# Mutations in a minibinder against a Bacillota eL8/eL30/eS12/Gadd45 domain protein

The target is a ribosomal protein eL8/eL30/eS12/Gadd45 domain-containing protein from Bacillota, or possibly one domain of it.

Target sequence: MKKAIGTLGLAMRAHKIATGETIFKKLRSNQVSLLIMADDMGENGKKKLTDKCAYYHVPYVFMNGEELNMAIGDKNRKSVAILDEGFAQKLHACLKG

The binder is a helical minibinder of 87 residues.

Starting sequence: MSLAEVFERFVRALERVPAYRRAKRRLGPRASLAAVVAEARREEARRGRGTVGRLLRRFLRIVRRRGPRRLPFRHRVSYEELLRIAQ

The site runs from a target helix bearing Lys47, Thr50 and Asp51, across a loop containing His57, Val58 and Pro59, to a helix bearing Glu85, Ala88, Gln89 and His92. All structures and binding outcomes here are computed rather than measured.

## 1. R30E+L33N

If the starting binder is edited by R30E+L33N, it is predicted to bind less strongly. Arg30, in a binder loop, hydrogen bonds to target Thr50, forms a salt bridge with Asp51 and lies against the like-charged Lys47. Binder Leu33, in helix 3, has no steady target contact. The variant cannot be placed reliably. Glutamate may be repelled by Asp51, but the effects of the two mutations cannot be separated.

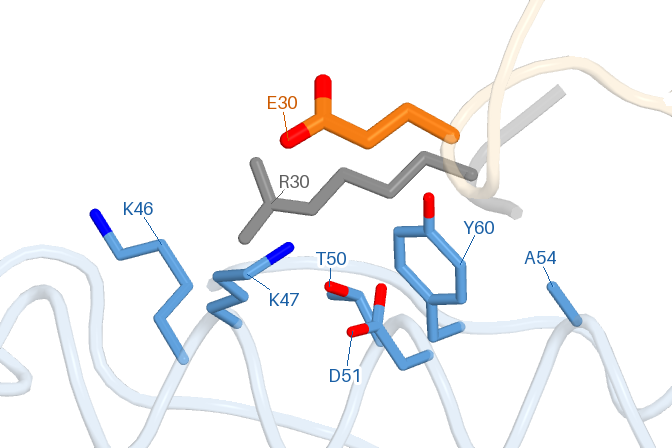
R30E overlaid on the earlier pose, with the old side chain gray, the new one orange and target residues, including Lys47, Thr50 and Asp51, blue. Each close-up shows one of several predicted models, with close polar atoms joined by dashes; the discussion ignores those that don't recur across predictions.

## 2. V11A+V77A

Should V11A+V77A be adopted, the target is expected to be held more weakly. Val11 in binder helix 1 rests against target His57, and Val77 in binder helix 5 against target His92. No dependable complex emerges with the alanines, which may be too short to maintain one or both contacts.

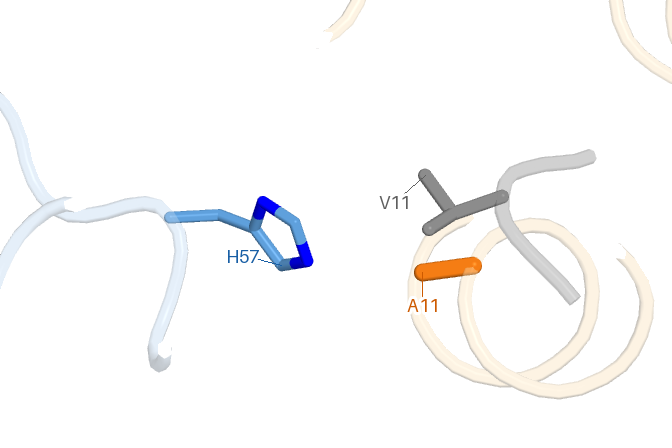
V11A beside target His57.

## 3. V11I+P72F

V11I+P72F makes predicted binding far worse. Binder Val11 meets target His57, while Pro72, in the loop before binder helix 5, only grazes target Glu85. The variant's position is uncertain. Added bulk at either site, or loss of proline's backbone constraint, could be responsible.

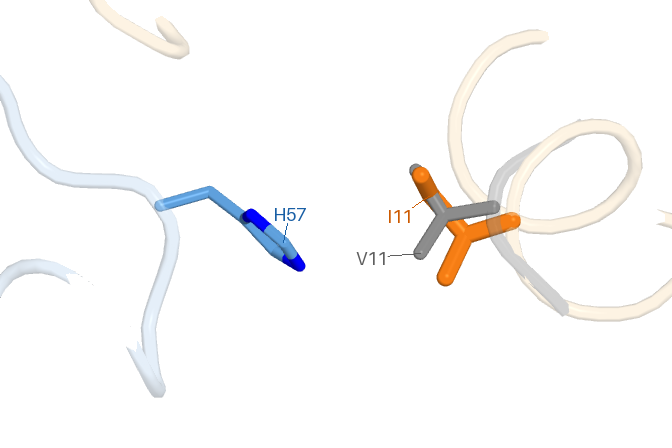
V11I overlaid on the earlier pose, near target His57.

## 4. P72N

With P72N alone, the binder is predicted to bind far less strongly. Its placement becomes unreliable, which proline's marginal contact with target Glu85 does not explain. The ring may instead restrain the loop and so position binder helix 5.

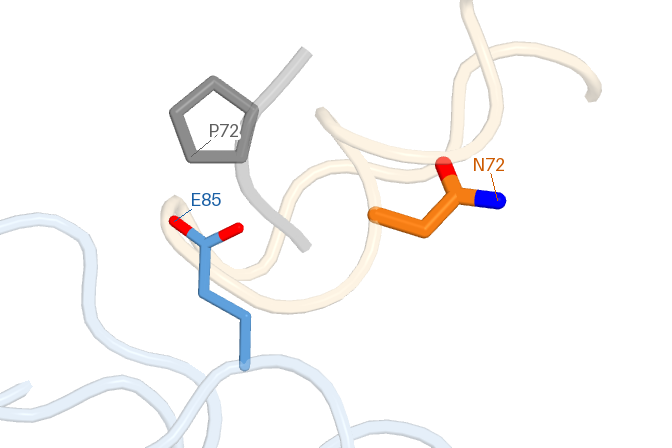
P72N overlaid on the earlier pose, near target Glu85.

## 5. V77L

Should V77L be adopted, the modelled hold on the target weakens. Binder Val77 sits against target His92, and the leucine variant has no well-defined binding arrangement. Both side chains are hydrophobic, which suggests that length or branching matters here.

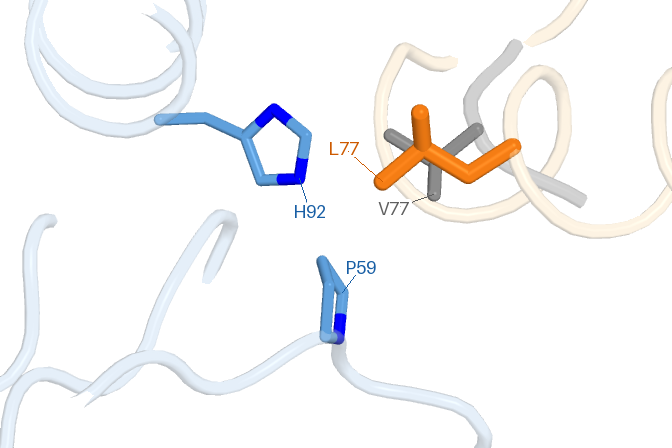
V77L beside target Pro59 and His92.

## 6. R30V+V77R

R30V+V77R makes computed binding worse. Valine cannot reproduce the polar bonds from binder Arg30 to target Thr50 and Asp51, and arginine puts a long, charged side chain where binder Val77 meets target His92. Either could be costly, and no trustworthy model shows the new contacts.

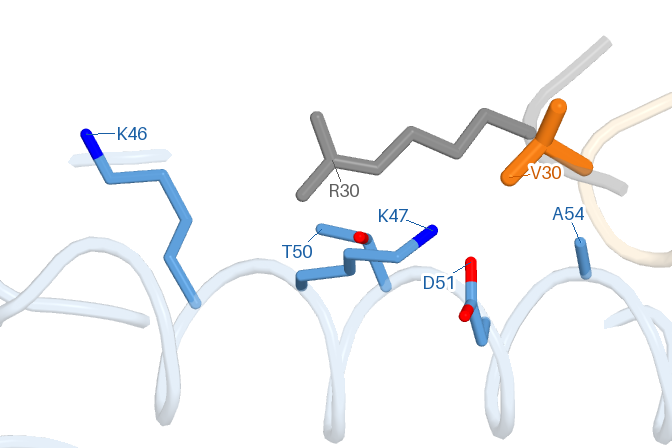
R30V near target Lys47, Thr50 and Asp51.

## 7. R30F

If the binder carries R30F, it is expected to bind less strongly. The docking is unresolved, but a bulky nonpolar ring plausibly suits target Thr50 and Asp51 poorly, since it replaces neither the hydrogen bond nor the salt bridge of arginine. The starting binder remains the running best.

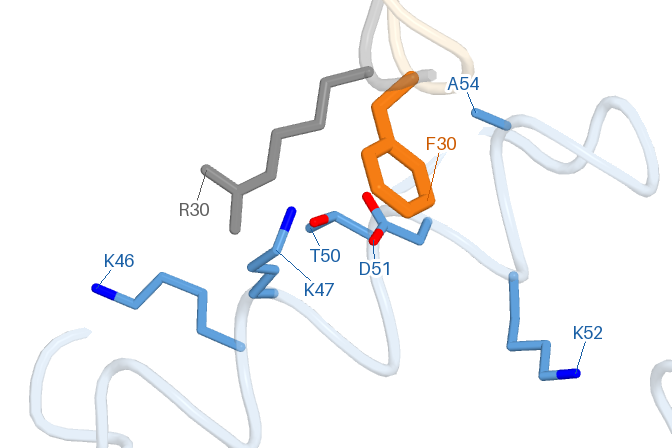
R30F overlaid on the earlier pose, near target Lys47, Thr50 and Asp51.

## 8. F73L

Should F73L be adopted, the target is predicted to be held more weakly. Phe73, in binder helix 5, lies across target Glu85, Ala88, Gln89 and His92. The leucine variant finds no convincing fit, perhaps because a smaller, nonaromatic side chain covers this helix face less well.

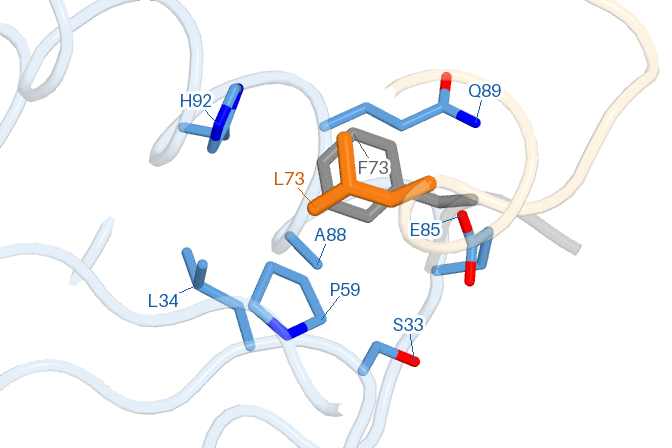
F73L near target Glu85, Ala88, Gln89 and His92.

## 9. R30S

R30S makes predicted binding far better. Binder Ser30 gives up the salt bridge but hydrogen bonds to both target Thr50 and Asp51, sits against Thr50 and adds a backbone hydrogen bond to Asp51. The positive charge beside target Lys47 is also gone. Valine and phenylalanine remove that charge too, so the gain probably depends on a small polar residue bonding at close range. This design becomes the running best.

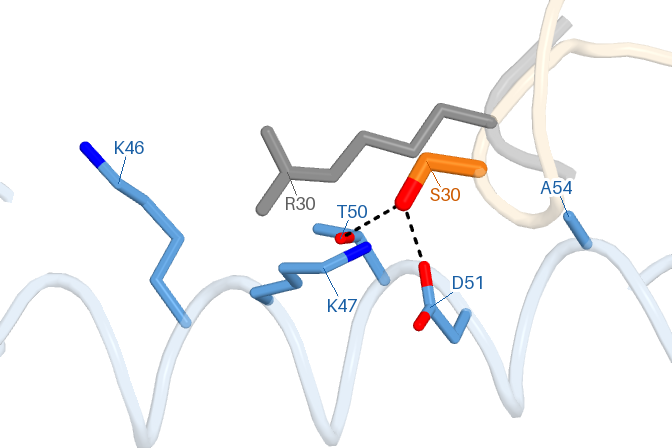
R30S near target Lys47, Thr50 and Asp51.

## 10. H75N

If H75N is added to the R30S binder, it is predicted to bind far less strongly. His75, in binder helix 5, only brushes target His57, yet the asparagine variant cannot be positioned with confidence. The contacts do not explain so large a loss.

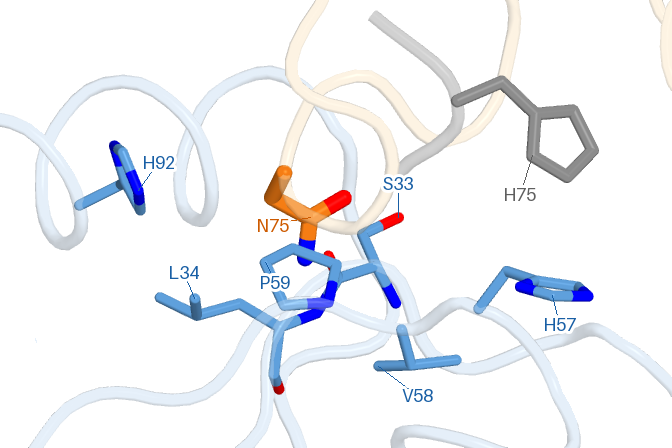
H75N overlaid on the earlier pose, near target His57, Val58 and Pro59.

## 11. E39Q

Should E39Q be adopted, the target is expected to be held about as tightly. Neither glutamate nor glutamine at this position in binder helix 3 makes a lasting target contact, so the charge appears to matter little. The mutation is not carried forward.

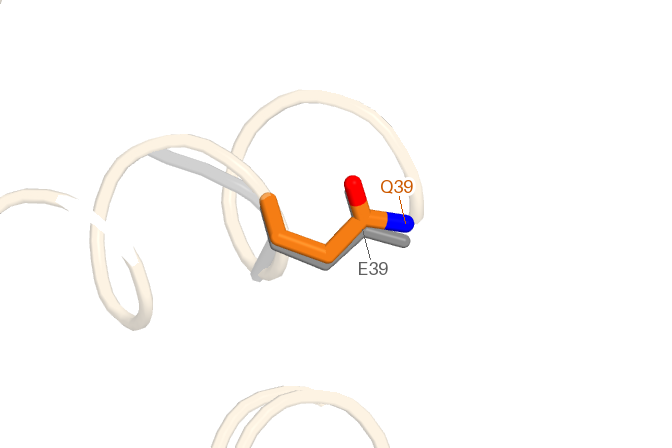
E39Q, with no target residue close enough to be drawn.

## 12. P72V

P72V makes modelled binding far worse. Binder Pro72 still has only a glancing contact with target Glu85, and the variant has no settled orientation. Polar asparagine and nonpolar valine both fare badly, which points to a role for proline in shaping the backbone.

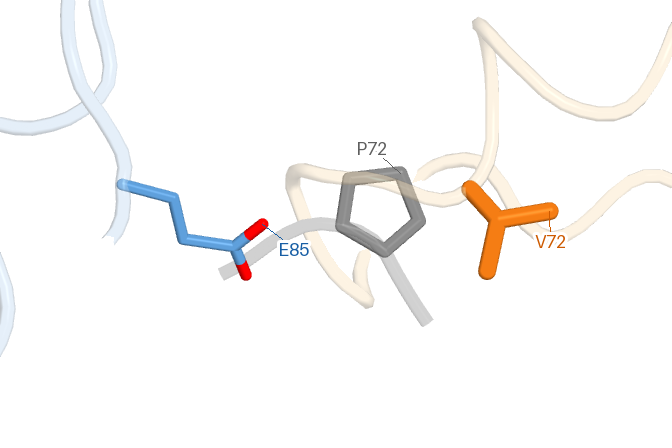
P72V beside target Glu85.

## 13. F7G

With F7G, the binder is predicted to bind far less strongly. Phe7, in binder helix 1, presses against target His57, and the glycine variant yields no reliable complex. Glycine removes the ring and may also destabilize the helix.

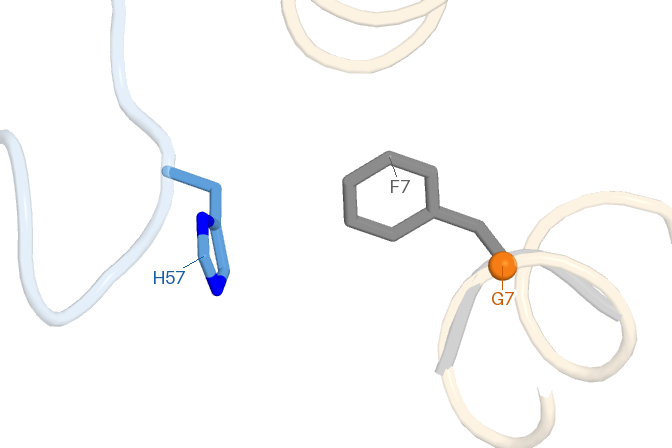
F7G overlaid on the earlier pose, near target His57.

## 14. V77L with Ser30 present

Should V77L be adopted in the running best, the target is predicted to be held far more weakly. Leucine keeps valine's contacts with target Pro59 and His92, but binder Arg74 loses its packing against target Val58, and binder Arg76 its hydrogen bond to target Gln89. The longer side chain may shift helix 5 at its neighbours' expense.

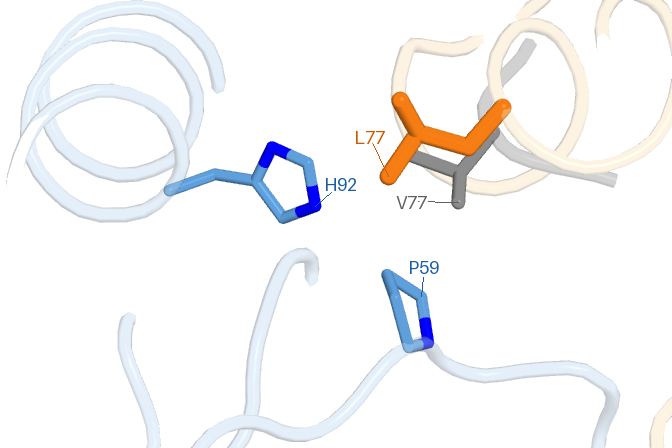
V77L near target Pro59 and His92.

## 15. F7L

F7L makes computed binding far worse. Leucine is hydrophobic and favors helices, yet like glycine it leaves the binding geometry uncertain. This suggests that the size or flat face of binder Phe7 is needed against target His57.

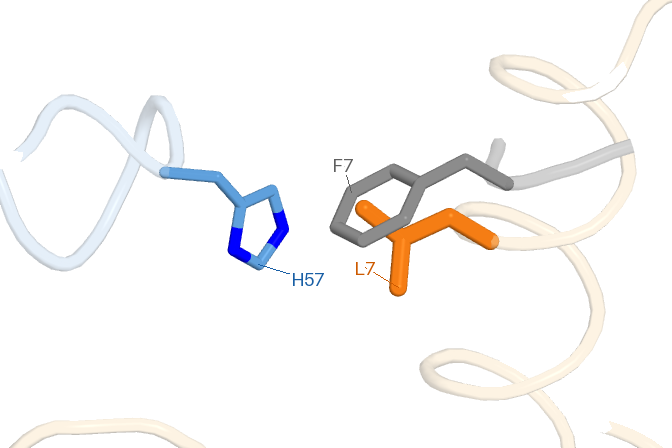
F7L beside target His57.

## 16. R9A+F73Y

If the binder is edited by R9A+F73Y, it is predicted to bind more strongly. Binder Tyr73 keeps phenylalanine's packing against target Ser33, Glu85, Ala88, Gln89 and His92 and the backbone hydrogen bond to Glu85. It gains a hydrogen bond to His92, while binder Arg76 loses its bond to target Gln89.

Position 9, in binder helix 1, has no steady target contact before or after. The tyrosine hydroxyl is therefore a plausible contributor, but neither mutation is tested alone. Both enter the running best.

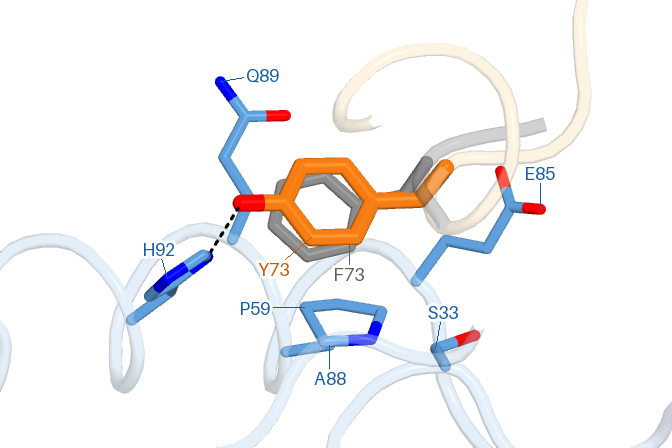
F73Y near target Ser33, Glu85, Ala88, Gln89 and His92.

## 17. S78I

Should S78I be adopted, the target is expected to be held more tightly. Ser78, in binder helix 5, scarcely reaches target His57, whereas isoleucine packs against it. The larger hydrophobic side chain probably helps binder Phe7 and Val11 bury that ring. The mutation is kept.

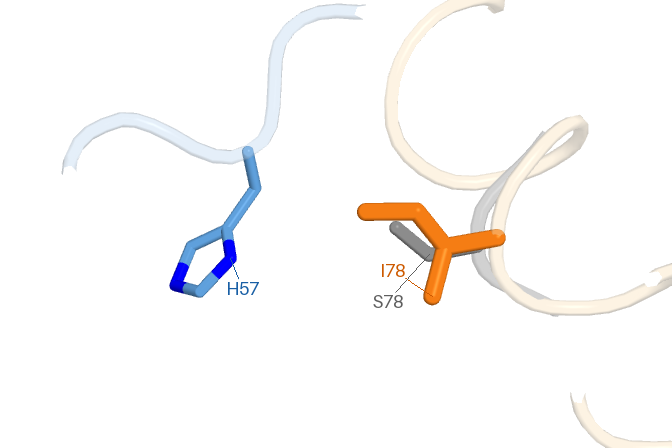
S78I beside target His57.

## The resulting binder

The best design overall carries R9A+R30S+F73Y+S78I. It is predicted to bind far better than the starting binder, and its interface is modelled with confidence.

Final sequence: MSLAEVFEAFVRALERVPAYRRAKRRLGPSASLAAVVAEARREEARRGRGTVGRLLRRFLRIVRRRGPRRLPYRHRVIYEELLRIAQ

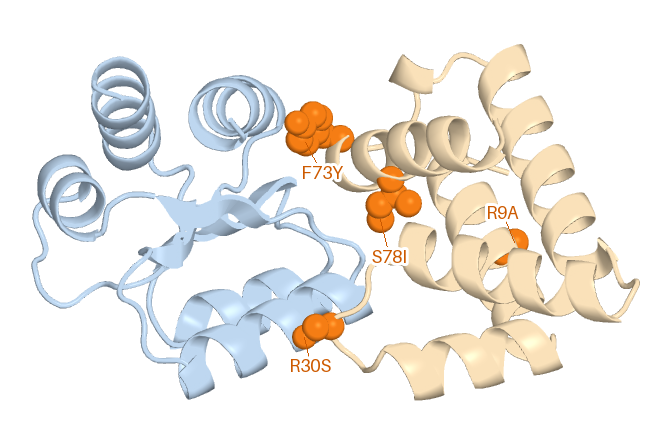
The final complex, with the target pale blue, the binder pale orange and the side chains that differ from the start as orange spheres.

## What this target wants from a binder

At target Thr50 and Asp51, the predictions favor a small hydrogen-bonding residue, serine, at binder position 30, with neighbouring Pro29 resting on Asp51. Around target His57 they favor a hydrophobic cluster of binder Phe7, Val11 and Ile78.

Binder helix 5 carries the rest of the interface. Position 73 calls for an aromatic ring across target Ser33, Glu85, Ala88 and Gln89, with tyrosine also bonding to His92. Compact binder Val77 fits against target Pro59 and His92. In the final model, binder Arg74 hydrogen bonds to target Asn30 and the Tyr56 backbone, and binder Arg76 forms a salt bridge with target Glu85, although neither arginine is varied.

The predictions also favor keeping binder Pro72 and His75, despite their slight contacts. They argue against a bulky residue at binder position 30, leucine at 77, and loss of the aromatic ring at 7 or 73.